Mutational analysis of a nanobody against a Burkholderiaceae receiver domain

The target, a cyclic-phosphate processing Receiver domain-containing protein from Burkholderiaceae, presents a largely helical site where aliphatic and aromatic side chains lie among acidic and basic ones. A binder faces the problem of covering the nonpolar surface without stranding buried charges. All structures and binding effects described here are computed predictions, not measurements.

Target sequence: MQYRLFIDDLRDPASPDWVVARNSAAAIELLETQGCPVEISFDHDLGGADTAIPVVRRLIDLDLDAGGTFIPDDFHFTVHSANPVGRENILELLSRYLVFRVEQPGA

Starting nanobody (VHH): QLQLVESGGGLVQAGGSMRLSCAASGTGDFTYLGWHRQAPGKQRELVAKIHGGTPNYDDSVKGRFTISRDNTKNTVYLQMNSLKVEDTAVYYCAALEIDDTLQVYWGQGTQVTVSS

Numbering runs sequentially along each chain and follows no antibody scheme. All mutations are in the binder, and each mutant is compared with its parent, the best design so far.

(1) It would seem that I98A, in CDR3, leaves predicted affinity much lower. I98 only grazes target R57, I60 and L93, yet the alanine mutant has no reliable binding pose. Such light contacts do not explain so large a loss.

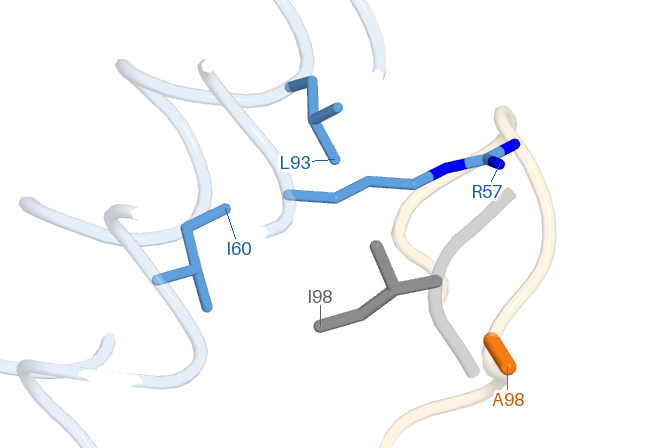
I98A overlaid on the parent pose, with the old side chain gray, the new one orange, and target R57, I60 and L93 blue. Here and below, any dashes link polar atoms that lie close in one sampled model; the text counts only contacts that most of the models share.

(2) Mutant Q103N, in CDR3, is predicted to be affinity-preserving. Q103 brushes target R96, whereas the shorter asparagine makes no persistent contact, suggesting that this touch contributes little. The parent is retained.

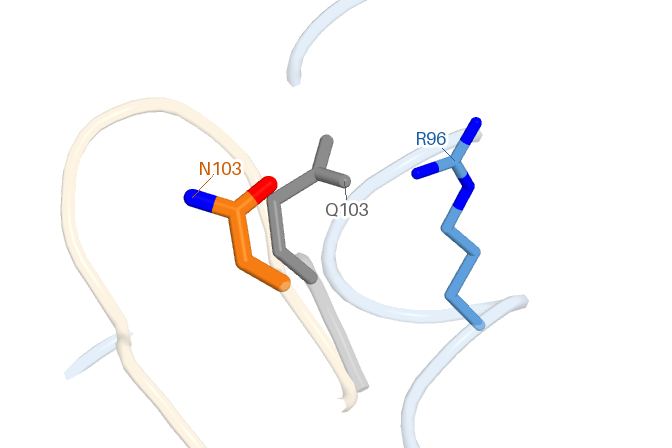
Q103N with target R96.

(3) Modelled binding with H51I in CDR2, plus L96S and L102V in CDR3, worsens sharply. In the parent, H51 hydrogen-bonds to target D61 and D65, L96 rests against target L64 and F100, and L102 lies against target R96 and Y97. The mutant cannot be placed with confidence, and this comparison alone cannot apportion the loss.

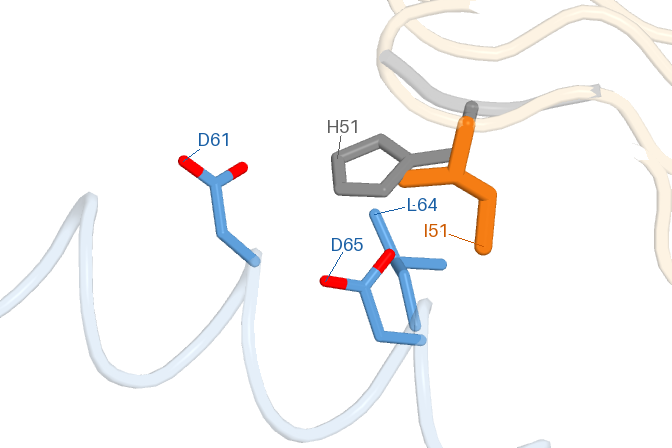
H51I overlaid on the parent pose, with target D61, L64 and D65.

(4) It would seem that D100L, in CDR3, leaves computed affinity about where it was. A salt bridge to target R57 gives way to nonpolar contact with target I53, perhaps an even exchange. The mutation is not kept.

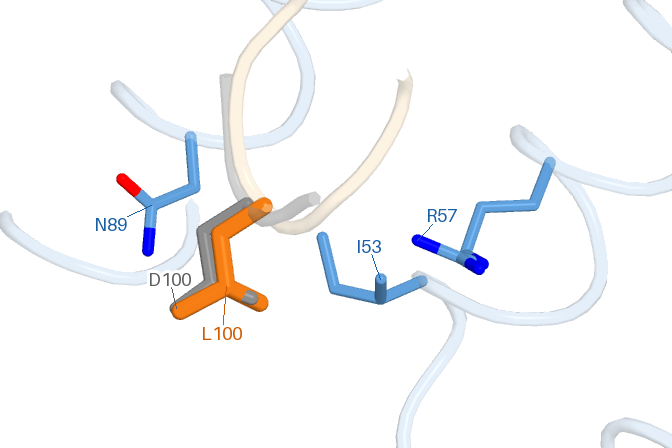
D100L with target I53, R57 and N89.

(5) Mutant L102V is predicted to be affinity-lowering. The leucine contacts target R96 and Y97, with a backbone hydrogen bond to R96, while the valine mutant has no dependable pose. A shorter, β-branched side chain may fail to reach this surface.

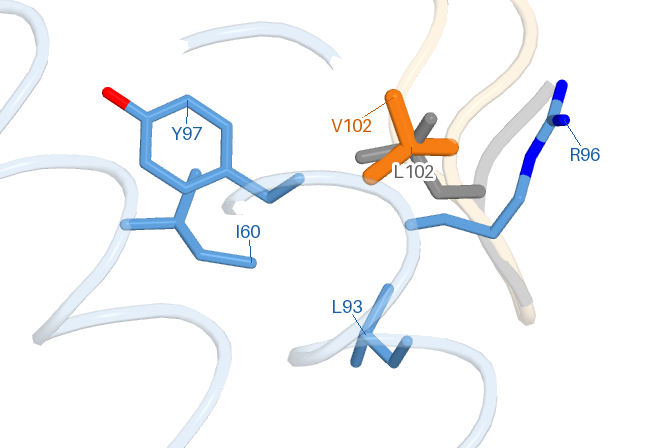
L102V with target I60, L93, R96 and Y97.

(6) Predicted binding with H51V worsens. Histidine sits against target D61 and L64 and hydrogen-bonds to D61 and D65. The mutant's pose is uncertain, but a valine side chain cannot donate to either carboxylate, which plausibly accounts for the loss.

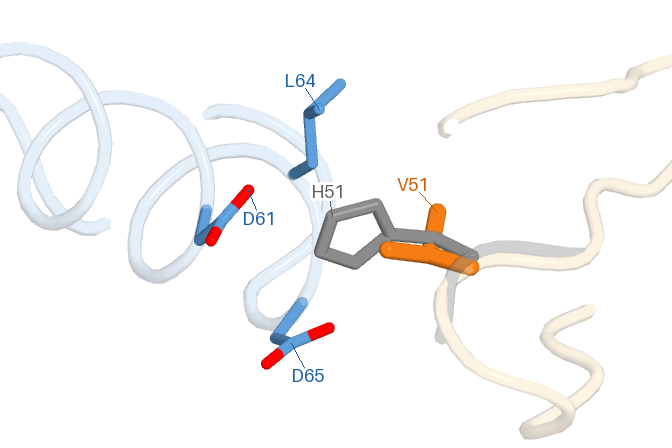
H51V overlaid on the parent pose, with target D61, L64 and D65.

(7) It would seem that L102F leaves predicted affinity much higher. Phenylalanine keeps the contacts with target R96 and Y97, including the backbone hydrogen bond, and also reaches L93 and F100. Its flat ring probably fills this largely nonpolar patch better. Elsewhere, binder Q43 and L46 engage target P105 and binder I98 settles against target I60, while binder Y32 loses target F100. This mutant becomes the parent.

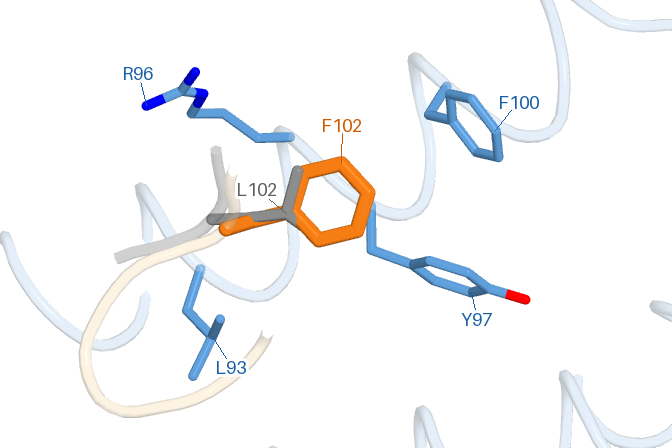
L102F with target L93, R96, Y97 and F100.

(8) The mutant combining Y32W in CDR1 with L96I and D99T in CDR3 is predicted to be affinity-preserving. Each position keeps its target partners: L64 for residue 32, L64 and F100 for 96, and R57, through a backbone hydrogen bond, for 99. Added CDR3 packing against target R57 and I60 may offset lost framework contacts with target P105. The parent is unchanged.

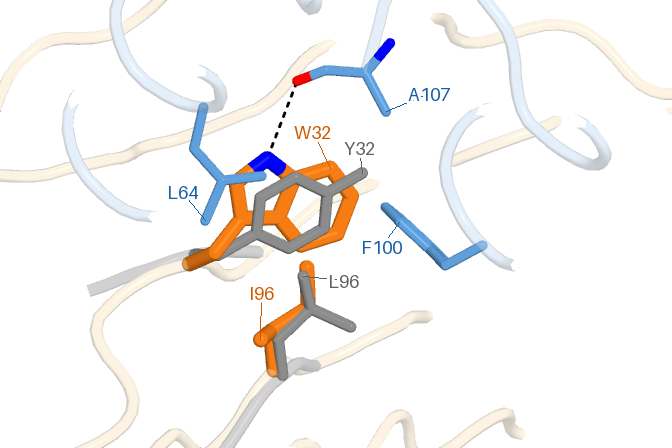
L96I and Y32W with target L64, F100 and A107.

(9) Computed binding with F102W worsens greatly. The phenyl ring contacts target L93, R96, Y97 and F100, whereas no convincing pose emerges with tryptophan. The indole may be too large for a space that valine and leucine seem to underfill.

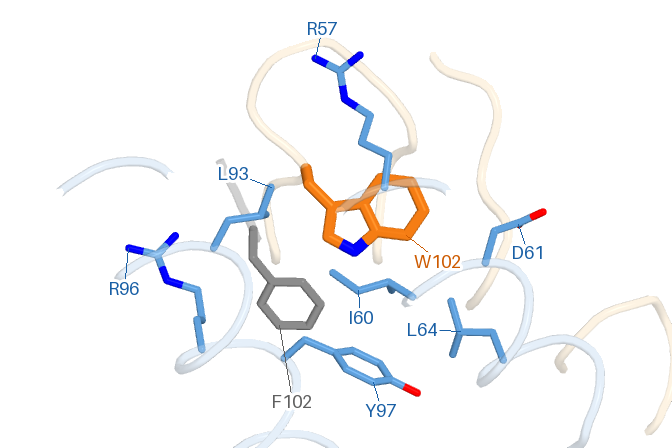
F102W with target R57, I60, D61, L64, L93, R96 and Y97.

(10) It would seem that D99T alone leaves modelled affinity higher. The backbone hydrogen bond to target R57 gives way to glancing contact with R57 and L93, so the contacts do not explain the gain. D99T joins L102F in the parent.

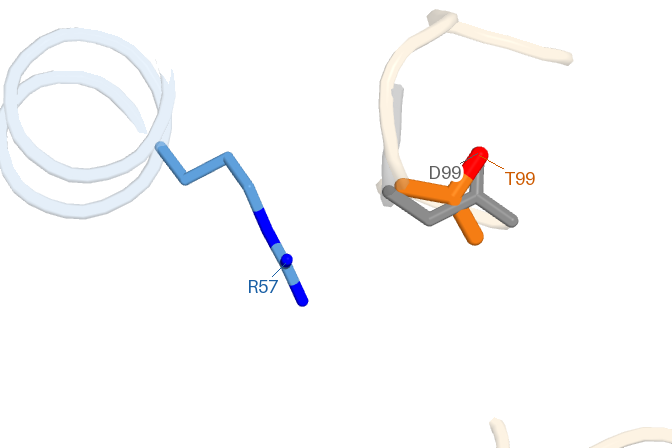
D99T with target R57.

(11) Mutant L96V is predicted to be strongly affinity-lowering. L96 spans target L64 and F100, and shortening it leaves the complex without a well-defined pose. Valine may reach that pair poorly in this parent.

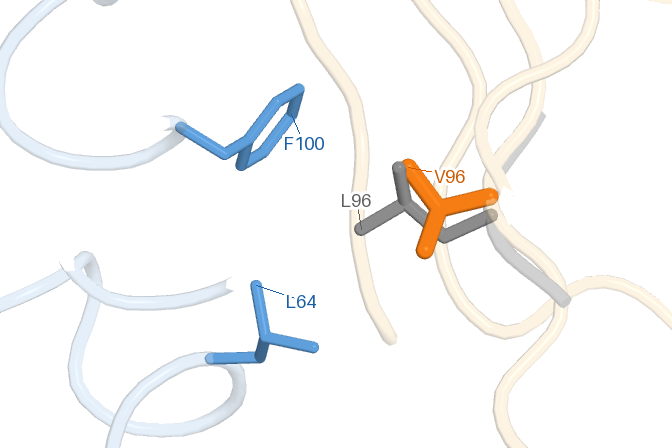
L96V with target L64 and F100.

(12) Expected binding with T99W worsens severely. T99 only skims target R57 and L93, and the mutant cannot be positioned reliably. The loop may be unable to accommodate an indole in its bound shape.

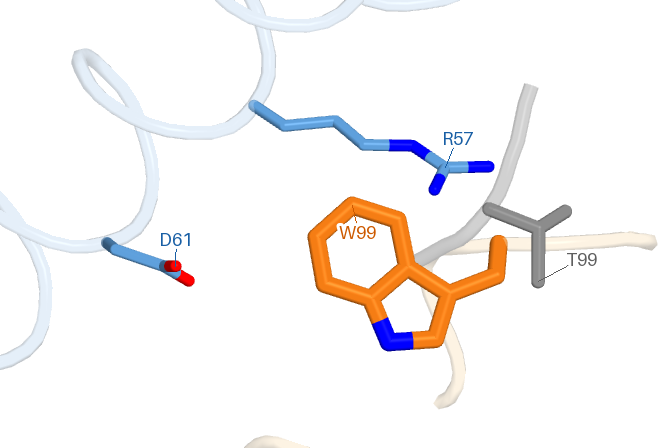
T99W with target R57 and D61.

(13) It would seem that Y32W, L96V and the CDR3 mutation V104A together leave predicted affinity higher. W32 keeps contact with target L64 and adds a hydrogen bond to D65. V96 still meets target L64 and F100, and A104 still meets F100. The pose shifts: framework R44 now hydrogen-bonds to the target backbone at R101 and E103, binder L46 trades target P105 for G67, and binder H36 releases target Q104. Since L96V alone is strongly unfavorable, the shift may be what lets valine fit, although no single mutation can be credited. All three are carried forward.

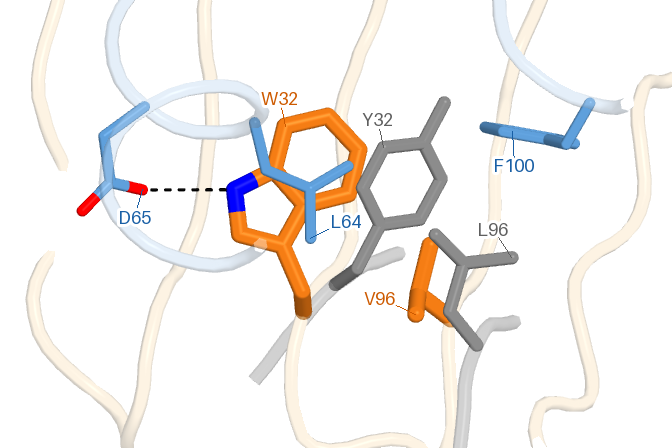
L96V and Y32W with target L64, D65 and F100.

(14) Mutant A94F, at the base of CDR3, is predicted to be strongly affinity-lowering. Alanine lightly touches target F100, whereas phenylalanine finds no lasting target contact. The binder moves, gaining a salt bridge from its D100 to target R57 but losing the hydrogen bonds of W32 and R44. The added bulk probably disturbs the fit indirectly.

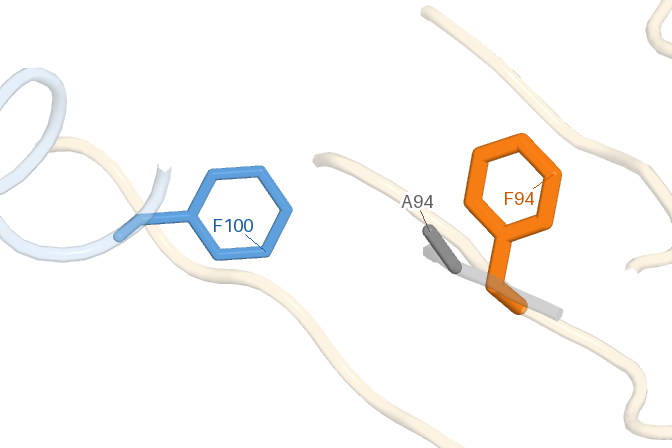
A94F with target F100.

(15) Modelled binding with V96I worsens greatly. Isoleucine still contacts target L64 and F100, but the pose changes. Binder K49 and H51 gain hydrogen bonds to the target's L64 backbone and D61, respectively, while those of W32 and R44 disappear. One extra carbon seems enough to unseat the parent's arrangement.

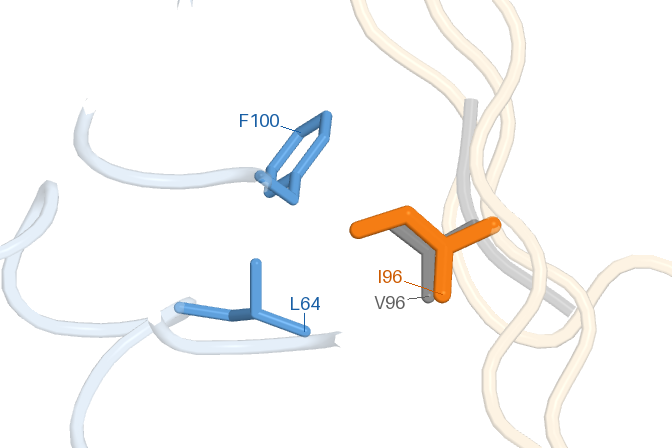
V96I with target L64 and F100.

(16) It would seem that F102R leaves computed affinity much lower. Arginine keeps target L93 but exchanges R96, Y97 and F100 for R57, I60 and a salt bridge with D61. Binder W32 also loses its hydrogen bond. The lost aromatic packing and the nearby positive charge of target R57 probably outweigh the new polar contacts.

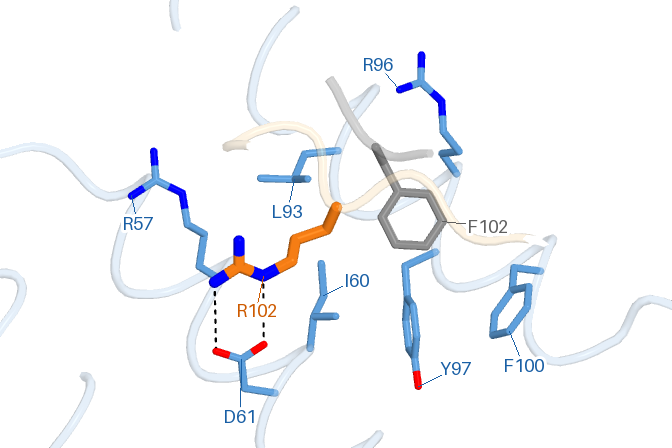
F102R with target R57, I60, D61, L93, R96, Y97 and F100.

(17) Mutant T101S, in CDR3, is predicted to be affinity-preserving. Threonine grazes target E92 and L93, and serine only L93, so the methyl group appears dispensable. The parent is retained.

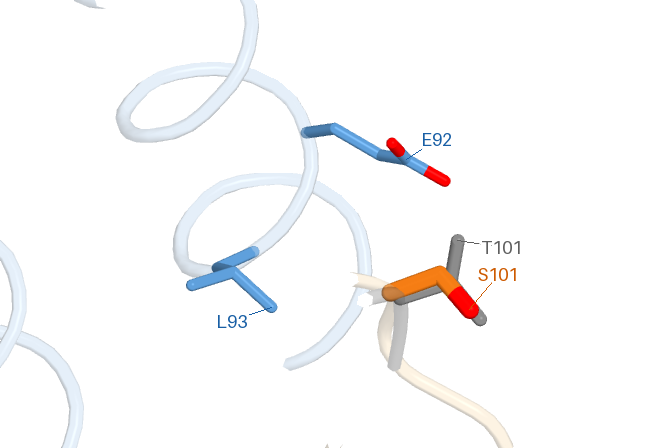
T101S with target E92 and L93.

(18) Predicted binding with V96L, D100R and T101N worsens sharply. L96 keeps target L64 and F100, while R100 and N101 make only marginal contact with target R57 and L93, respectively. The pose shifts, and the W32 and R44 hydrogen bonds again give way to ones from binder K49 and H51. The resemblance to V96I suggests excess bulk at 96, but arginine near target R57 may also contribute, and neither effect is isolated.

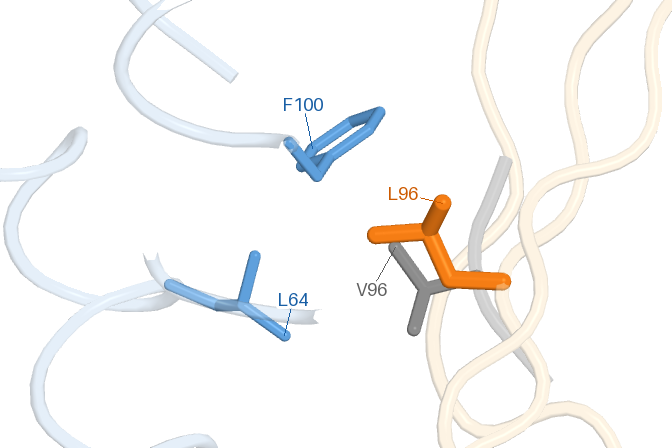
V96L with target L64 and F100.

The best design overall is mutant 13, which carries Y32W, L96V, D99T, L102F and V104A. It has a confidently modelled interface and is predicted to bind far better than the starting nanobody.

Final sequence: QLQLVESGGGLVQAGGSMRLSCAASGTGDFTWLGWHRQAPGKQRELVAKIHGGTPNYDDSVKGRFTISRDNTKNTVYLQMNSLKVEDTAVYYCAAVEITDTFQAYWGQGTQVTVSS

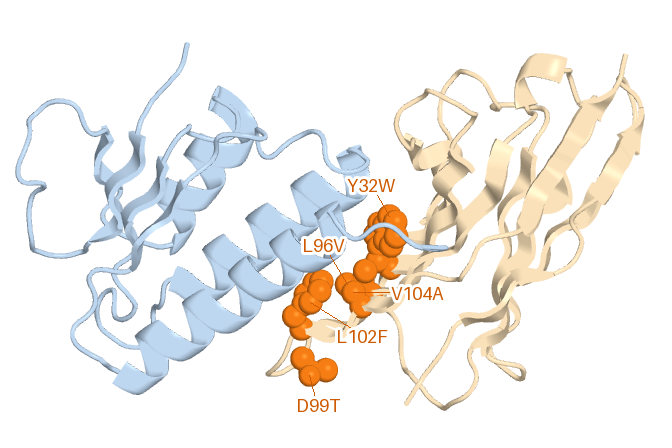
The final complex, with the target pale blue, the binder pale orange, and side chains that differ from the start as orange spheres.

The predictions favor a binder that covers the target's nonpolar surface with closely sized side chains. The clearest preference is phenylalanine at binder position 102, against target L93, R96, Y97 and F100; leucine, valine, tryptophan and arginine all fare worse. Target L64 and F100 are best served by binder W32, V96 and A104 as a set, since leucine outperforms valine at 96 when Y32 and V104 are present. Isoleucine is preferred to alanine at 98, beside target R57 and I60, and threonine to aspartate or tryptophan at 99.

Around this core, the favored design meets target D61 and D65 with hydrogen-bond donors and positive charge from W32, H51 and K49, while framework R44 and W106 bond to the target backbone. Binder positions 100, 101 and 103 tolerate the single mutations tried. The predictions argue against valine at 51, a bulky ring at 94, and enlarging residue 96 once W32 and A104 are in place.